Client: The target is the DUF4262 domain-containing protein from Branchiibius.

Target sequence: MARMTRESWRRQRDSDLRAKIRRYGYTVLHIGGGCDDPACTEPHSPLSEQFGYTVGLTEHGHPELLVSGLVALDSYRLLNNLGHNIVDHGDRLRPGELIDFGGFGIGAVVEIEDSSRQLTVANEFYRVPYRLPIAALRVVVAGSDRFN

Starting minibinder: MKEETYSDLSPSEAARVVARLVRRYGASNVISSFDFETNTLTIYAYSDDDEPERVTIDFGPLSPERAAALARARRR

Co-folded model of the target and the binder:
Amino acid sequence: MARMTRESWRRQRDSDLRAKIRRYGYTVLHIGGGCDDPACTEPHSPLSEQFGYTVGLTEHGHPELLVSGLVALDSYRLLNNLGHNIVDHGDRLRPGELIDFGGFGIGAVVEIEDSSRQLTVANEFYRVPYRLPIAALRVVVAGSDRFN
Amino acid sequence: MKEETYSDLSPSEAARVVARLVRRYGASNVISSFDFETNTLTIYAYSDDDEPERVTIDFGPLSPERAAALARARRR
């Protein structure tokens, strides 16, 4: 009973993702979040536990991208900028590169050795038996304005 | 599966919807995706103990200025 409901939910989620990938070339997911208003008493995940990542760059011959420690809107902004440049302008990111995000600060590109622990949806979506987890890169952002 | 749709929420009201889901399902089980063209947020939440949810928040049409800025950034 619960397993069938979860499978139906996963199919709907994956159908939504497939539609976004078809339309935009990729999509961006953000994990966690909630209220960021100081007056809000509802529980929310701390920034250290929030992260966002792409699903779909794999189909363009590029590792998926992950950012951590940003609120959802900033994850969407950064990852959509990078994803757009990869899909529409042929940009390619490699480990060791530095990216100037202006007011966001400097991003350092680092390889993710095992994407299955954080990019769970992307690995489920592209599931290939007996294969390594999908290729993924972390963009580590260092900038005072975005970590506060 | 439980499905809910909200329209014309303020950003703070939307944040409270996300916070409710985080409280119920745990932060690692709340996944959101925002579509800049439609100005909608879709949230996917599940746990083994509860019925899964899919929540859509439609923020309504963008202002003309905001829509033009997003179109330039997306290069459609």
């Amino acid at each position: 009973m619960a397993r069938m409901t979860r499978e139906s939910w996963r199919r709907q989620r994956d159908s939504d993702l497939r539609a976004k990938i078809r339309r935009y070339g990729y999509t961006v997911l953000h994990i966690g979040g909630g209220c960021d208003d100081p007056a809000c008493t509802e529980p929310h995940s701390p920034l250290s536990e929030q992260f966002g990542y792409t699903v779909g760059l794999t189909e363009h011959g590029h590792p998926e991208l992950l950012v951590s420690g940003l609120v959802a809107l900033d994850s969407y902004r950064l990852l959509n900028n990078l994803g757009h440049n990869i899909v529409d302008h042929g940009d390619r990111l490699r480990p060791g590169e530095l990216i100037d995000f202006g007011g966001f600060g400097i991003g350092a590109v680092v390889e993710i050795e095992d994407s299955s622990r954080q990019l769970t949806v992307a690995n489920e979506f592209y599931r290939v038996p007996y294969r390594l987890p999908i290729a993924a890169l972390r963009v580590v952002v260092a900038g005072s304005d975005r970590f506060n | 599966m439980k499905e809910e749709t909200y329209s014309d929420l303020s950003p703070s009201e939307a944040a409270r919807v996300v916070a409710r889901l985080v409280r119920r399902y745990g932060a690692s089980n709340v996944i959101s995706s925002f579509d800049f063209e439609t100005n909608t947020l879709t949230i996917y939440a599940y746990s083994d103990d509860d019925e899964p949810e899919r929540v859509t928040i439609d923020f309504g049409p963008l202002s003309p200025e905001r829509a033009a800025a997003l179109a330039r950034a997306r290069r459609r």

Consultant: All structures and binding effects here are model predictions, so experiments might show something different.

Client: What do Met1Val and Val22Ala do to the binder?

Consultant: They bring a large predicted loss, so the starting design remains the reference. Binder residue 1 keeps target Trp9 but trades Gln12 for Thr5 and Ser8, while residue 22 loses its glancing contacts. A backbone hydrogen bond to target Gly32 and a salt bridge to Lys20 also disappear, which may contribute.

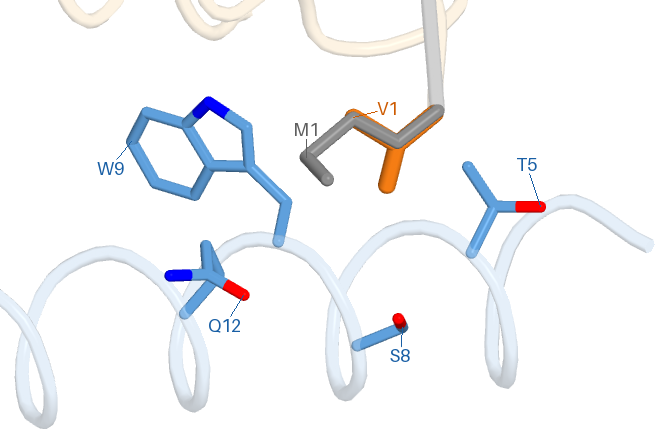
Met1Val near target Thr5, Ser8, Trp9 and Gln12, with the old side chain gray, the new one orange and target residues blue. Dashes in these pictures mark polar contacts in a single prediction; the text goes by what most predictions agree on, which may be fewer bonds.

Client: What about Ser7Pro with Ile31Phe?

Consultant: The pair is predicted to be very damaging. Binder Ile31 lies against target Leu29 and Ile31; phenylalanine reaches Arg13, Leu17, Leu29 and Val121 in a shifted pose. Its bulk may displace the binder, though proline, without contacting the target, could also distort the first strand.

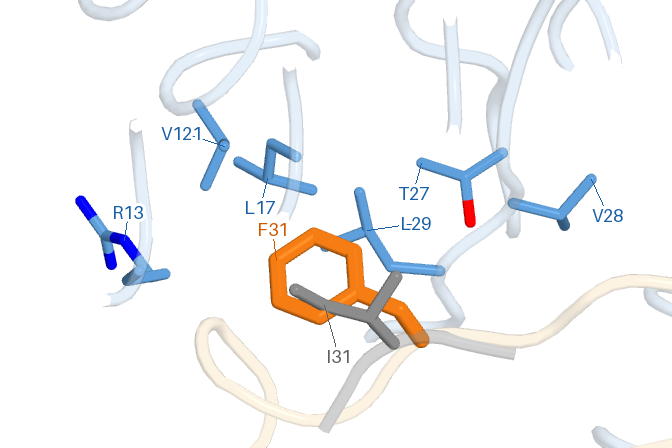
Ile31Phe near target Arg13, Leu17, Leu29 and Val121, with the old binder laid onto the new pose.

Client: And Phe34Leu with Tyr46Arg?

Consultant: This variant is predicted to be advantageous and becomes the reference. Binder Leu34 preserves the contact with target Tyr76. Residue 46 gives up its hydrogen bond to target Arg6, keeps Trp9 and gains a salt bridge with Glu124. That pairing may outweigh repulsion from target Arg10 and Arg13, but either substitution could be responsible.

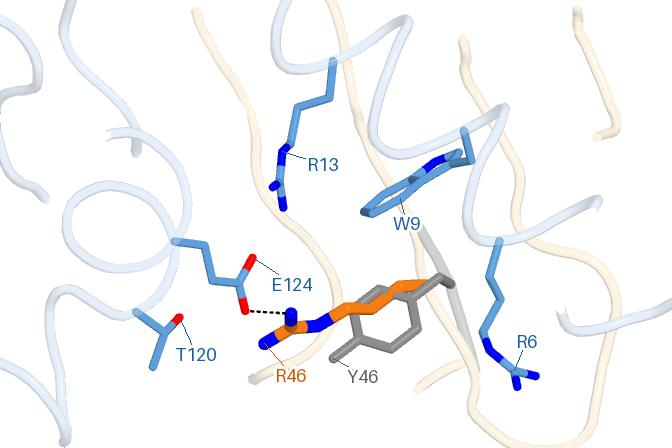
Tyr46Arg near target Arg6, Trp9, Arg13 and Glu124.

Client: How do Met1Phe and Ile31Ala fare?

Consultant: The predicted effect is positive, and both are carried forward. Binder Phe1 adds target Ser8 to the Trp9 and Gln12 contacts, while Ala31 only grazes the target strand that isoleucine rests on. The ring may cover the target helix better, or alanine may let the strands settle together.

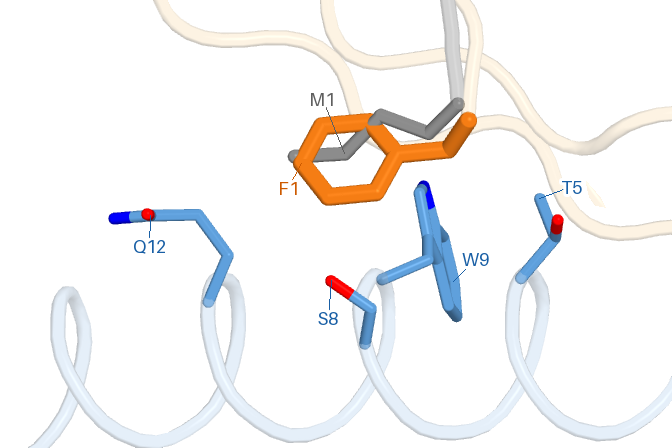
Met1Phe near target Ser8, Trp9 and Gln12.

Client: What happens with Ser33Asp and Ser47Gly?

Consultant: They are predicted to be tolerated, with no clear gain, so the reference stays. Binder residue 33 exchanges a hydrogen bond to target Val28 for a salt bridge with Lys20, and Gly47 bonds through its backbone to target Arg6. Gains and losses may cancel.

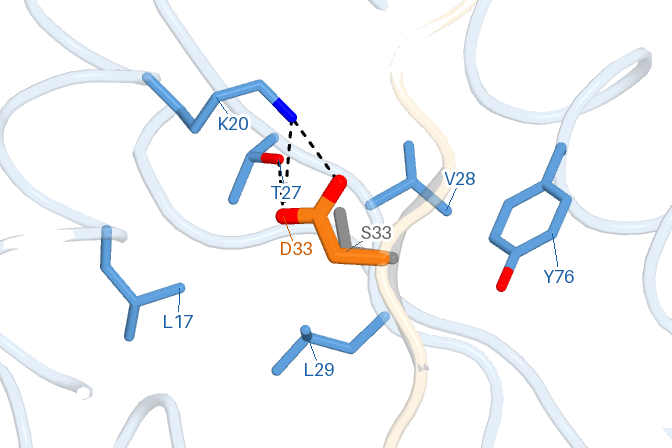
Ser33Asp near target Lys20, Thr27, Val28 and Leu29.

Client: Ala31Arg with Leu70Phe?

Consultant: The predicted loss is large, and the binder cannot be placed reliably. Binder Leu70 has no stable target contact, whereas Ala31 sits beside target His30 and Ile31, where a long, charged side chain may not fit.

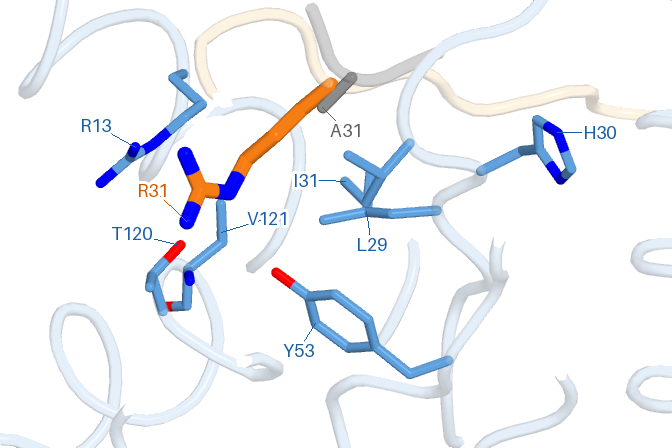
Ala31Arg laid onto the reference pose, near target Leu29, His30 and Ile31.

Client: What about Ser28Glu with Ala45Ile?

Consultant: The predicted effect is strongly negative. Before and after, these positions only brush target Ile31 and Trp9, respectively. Binder Pro52 loses target Arg6, but the contacts do not explain so large a change.

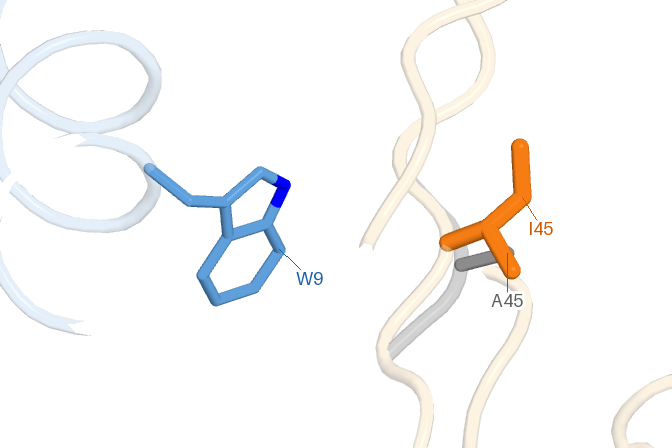
Ala45Ile near target Trp9.

Client: And Arg16Glu with Ala31His?

Consultant: That variant is predicted to be damaging. Binder residue 16 still meets target Cys35, and histidine rests against target Ile31 and Val121, making fuller contact than alanine. Each variant enlarging binder residue 31 fares worse, suggesting that small is preferable, although none changes it alone.

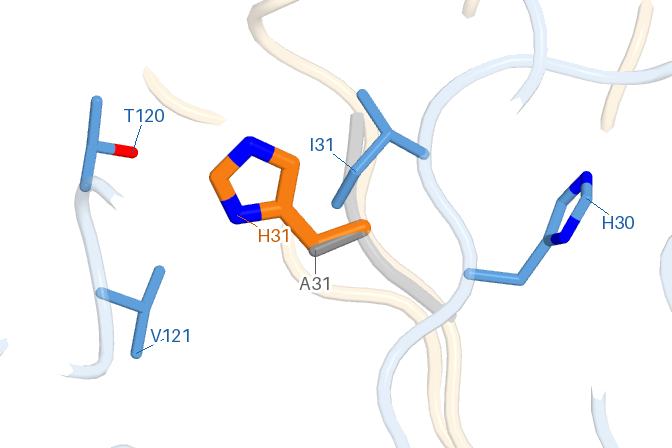
Ala31His near target His30, Ile31 and Val121.

Client: What do Phe36Leu and Arg72Ala do?

Consultant: They give a predicted gain and join the reference. Binder residue 36 goes from resting on target Leu73 and Tyr76 to skimming Leu73 and Asn80. Residue 72, previously unengaged, now makes a backbone hydrogen bond to target Asn81, as does binder Arg75, while Glu65 and Ala73 meet target Leu73 and Asn80. Smaller side chains may let the binder's second helix approach, offsetting the bonds its Glu37 loses to target Arg23 and Tyr24.

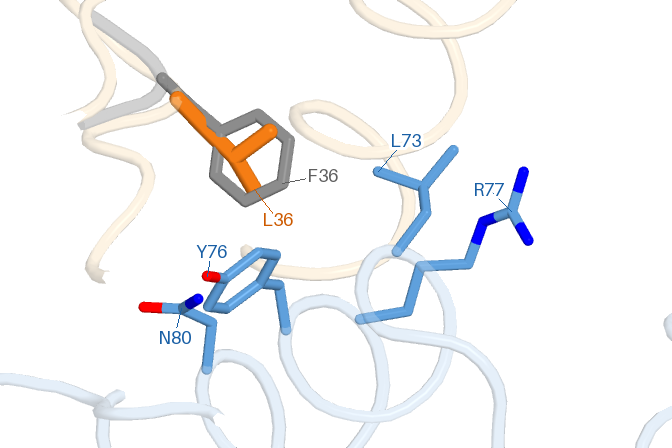
Phe36Leu near target Leu73, Tyr76 and Asn80.

Client: Val22Pro with Arg46Ala?

Consultant: These are predicted to be severely damaging, leaving no dependable pose. Alanine cannot keep the salt bridge to target Glu124, and proline may disrupt the binder's first helix where valine meets target Gly32.

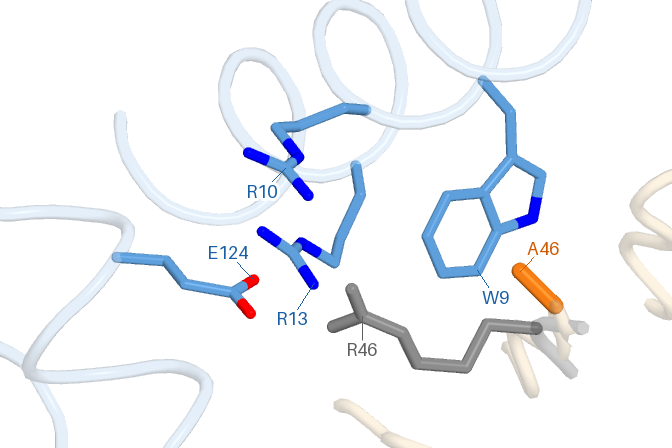
Arg46Ala laid onto the reference pose, near target Trp9, Arg10, Arg13 and Glu124.

Client: How about Phe1Trp with Glu37Gln?

Consultant: The predicted effect is negative. Both keep their target partners: Ser8, Trp9 and Gln12 for residue 1, and Tyr24 for residue 37. The binder's second helix loses contacts with target Leu73, Asn80 and Asn81, for reasons the local contacts do not reveal.

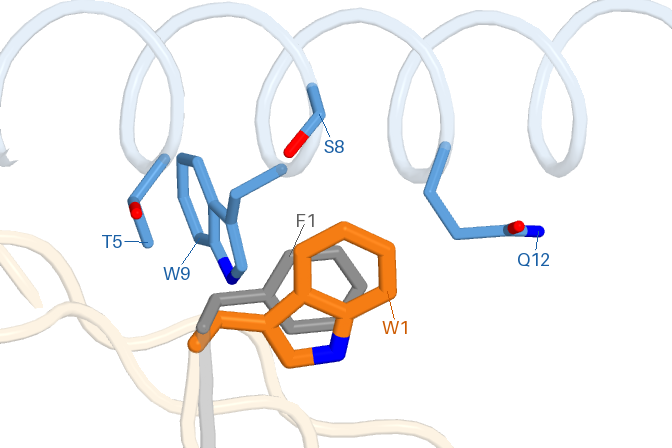
Phe1Trp near target Ser8, Trp9 and Gln12.

Client: And Arg54Glu with Glu65Leu?

Consultant: This is a predicted loss. Binder residue 54 replaces its salt bridge to target Asp16 with a nearby like charge, which a new hydrogen bond to target Gln12 may not offset. Binder Leu65 still touches target Leu73, but its helix loses contacts with Asn80 and Asn81.

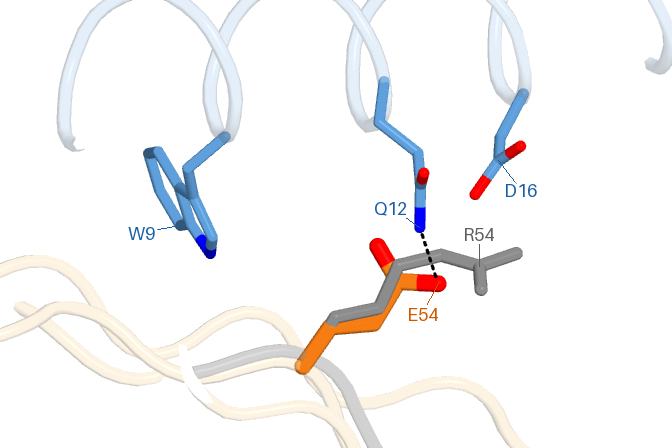
Arg54Glu near target Gln12 and Asp16.

Client: What follows from Arg16Lys and Ser32Ala?

Consultant: A large predicted loss. The pose shifts, binder residue 16 loses target Cys35 and its salt bridge to Asp37, and residue 32 loses backbone bonds to target His30 and Tyr76. Lysine keeps the charge and alanine the backbone groups, so the trigger is unclear.

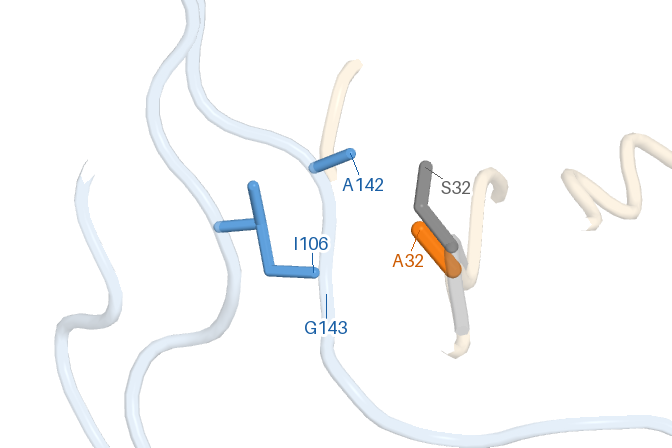
Ser32Ala with target Ile106, Ala142 and Gly143, the old binder laid onto the new pose.

Client: What about Ser33Asp with Ala73Val?

Consultant: The combination is predicted to be damaging. Aspartate again pairs with target Lys20, while residue 73 moves from target Asn80 to Tyr76 and Arg77, and the backbone bonds to Asn81 vanish. Since Ser33Asp is tolerated in an earlier variant, the bulkier valine is the likelier cause.

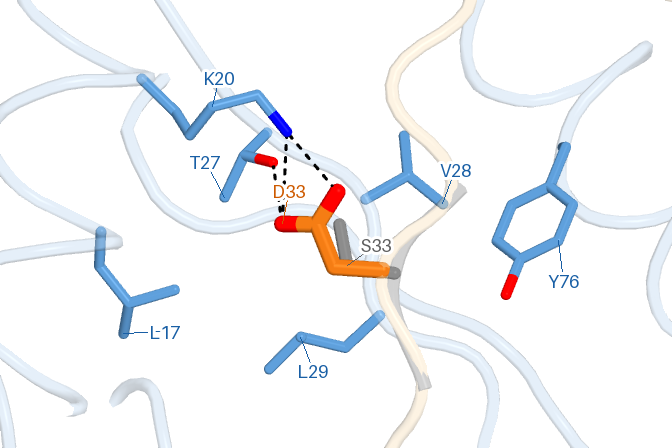
Ser33Asp near target Lys20, Thr27 and Leu29.

Client: Arg23Glu with Arg75Glu?

Consultant: The predicted effect is neutral, and the reference stands. Binder residue 23 loses target Pro43, but residue 75 keeps its bonds to target Asn81 and Asn85. Those use the binder's backbone, which may explain why reversing the charge matters little.

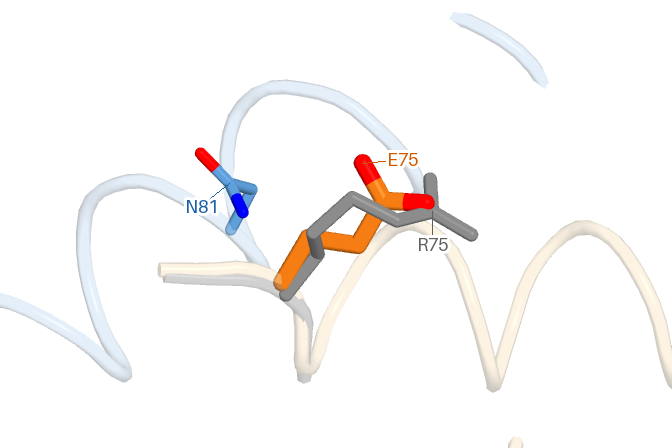
Arg75Glu near target Asn81.

Client: How do Ser32Trp and Ala45Gly fare?

Consultant: They are predicted to be highly damaging, and the binder's placement becomes uncertain. Tryptophan may crowd the site where serine bonds to target His30 and Tyr76, while glycine may loosen the binder's third strand.

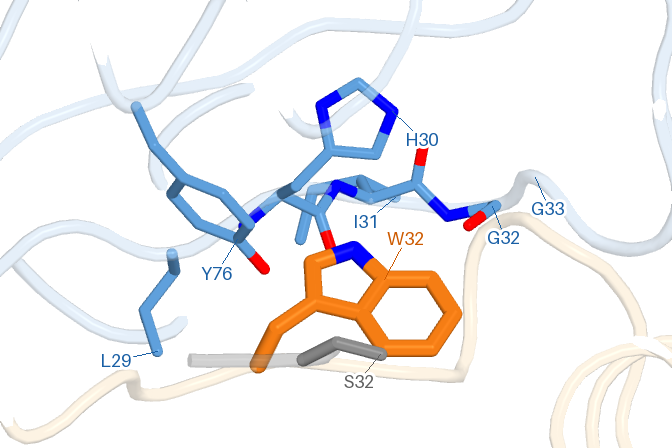
Ser32Trp laid onto the reference pose, near target His30, Gly32 and Tyr76.

Client: And Leu34Asn with Arg54Glu?

Consultant: The predicted effect is strongly negative, with no trustworthy pose to inspect. Polar asparagine probably suits target Tyr76 less well than leucine, and glutamate would again face the negative charge of target Asp16.

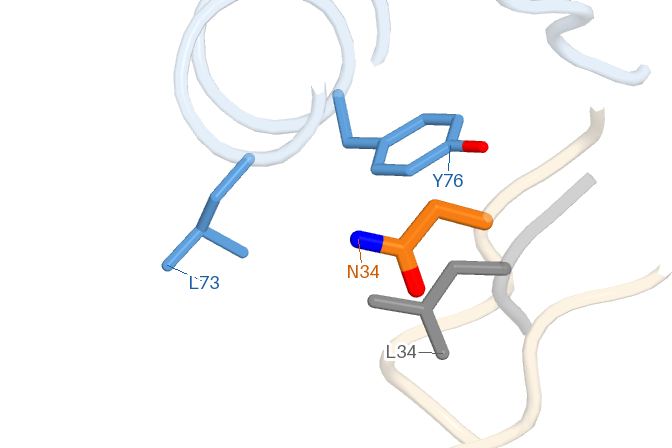
Leu34Asn laid onto the reference pose, near target Leu73 and Tyr76.

Client: Which design is best overall?

Consultant: The one carrying Met1Phe, Ile31Ala, Phe34Leu, Phe36Leu, Tyr46Arg and Arg72Ala. It shows a large predicted gain over the start and a confidently modelled interface.

Final sequence: FKEETYSDLSPSEAARVVARLVRRYGASNVASSLDLETNTLTIYARSDDDEPERVTIDFGPLSPERAAALAAARRR

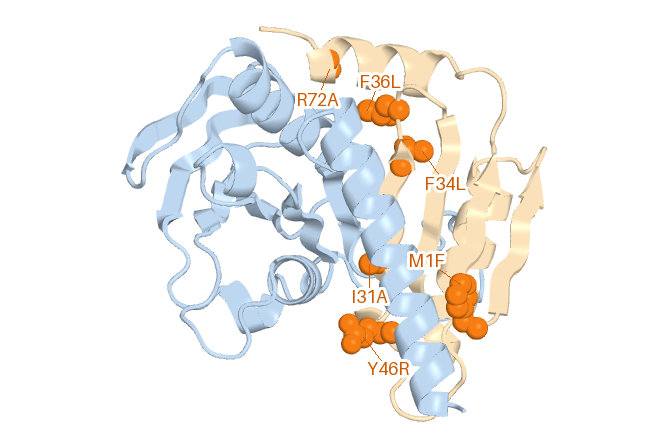
The final complex, with the target pale blue, the binder pale orange and side chains that differ from the start as orange spheres.

Client: What does this target want from a binder?

Consultant: The predictions favor backbone pairing of binder residues 27, 30 and 32 with target His30 and Gly32, with a small residue at 31, serine at 32 and hydrophobic Leu34 against target Tyr76. Around target Trp9, they favor binder Phe1 and Arg46, the latter reaching target Glu124, with a positive residue 54 facing target Asp16. Binder Asp35 and Tyr44 also bond to that target helix, though neither is varied. Leucine at 36 and alanines at 72 and 73 appear to let the binder's second helix reach target Asn80 and Asn81.

The predictions disfavor bulk at binder positions 31, 32 and 73, a negative charge at 54, and prolines within strands or helices. Because the substitutions all come in pairs, each single-position preference remains an inference.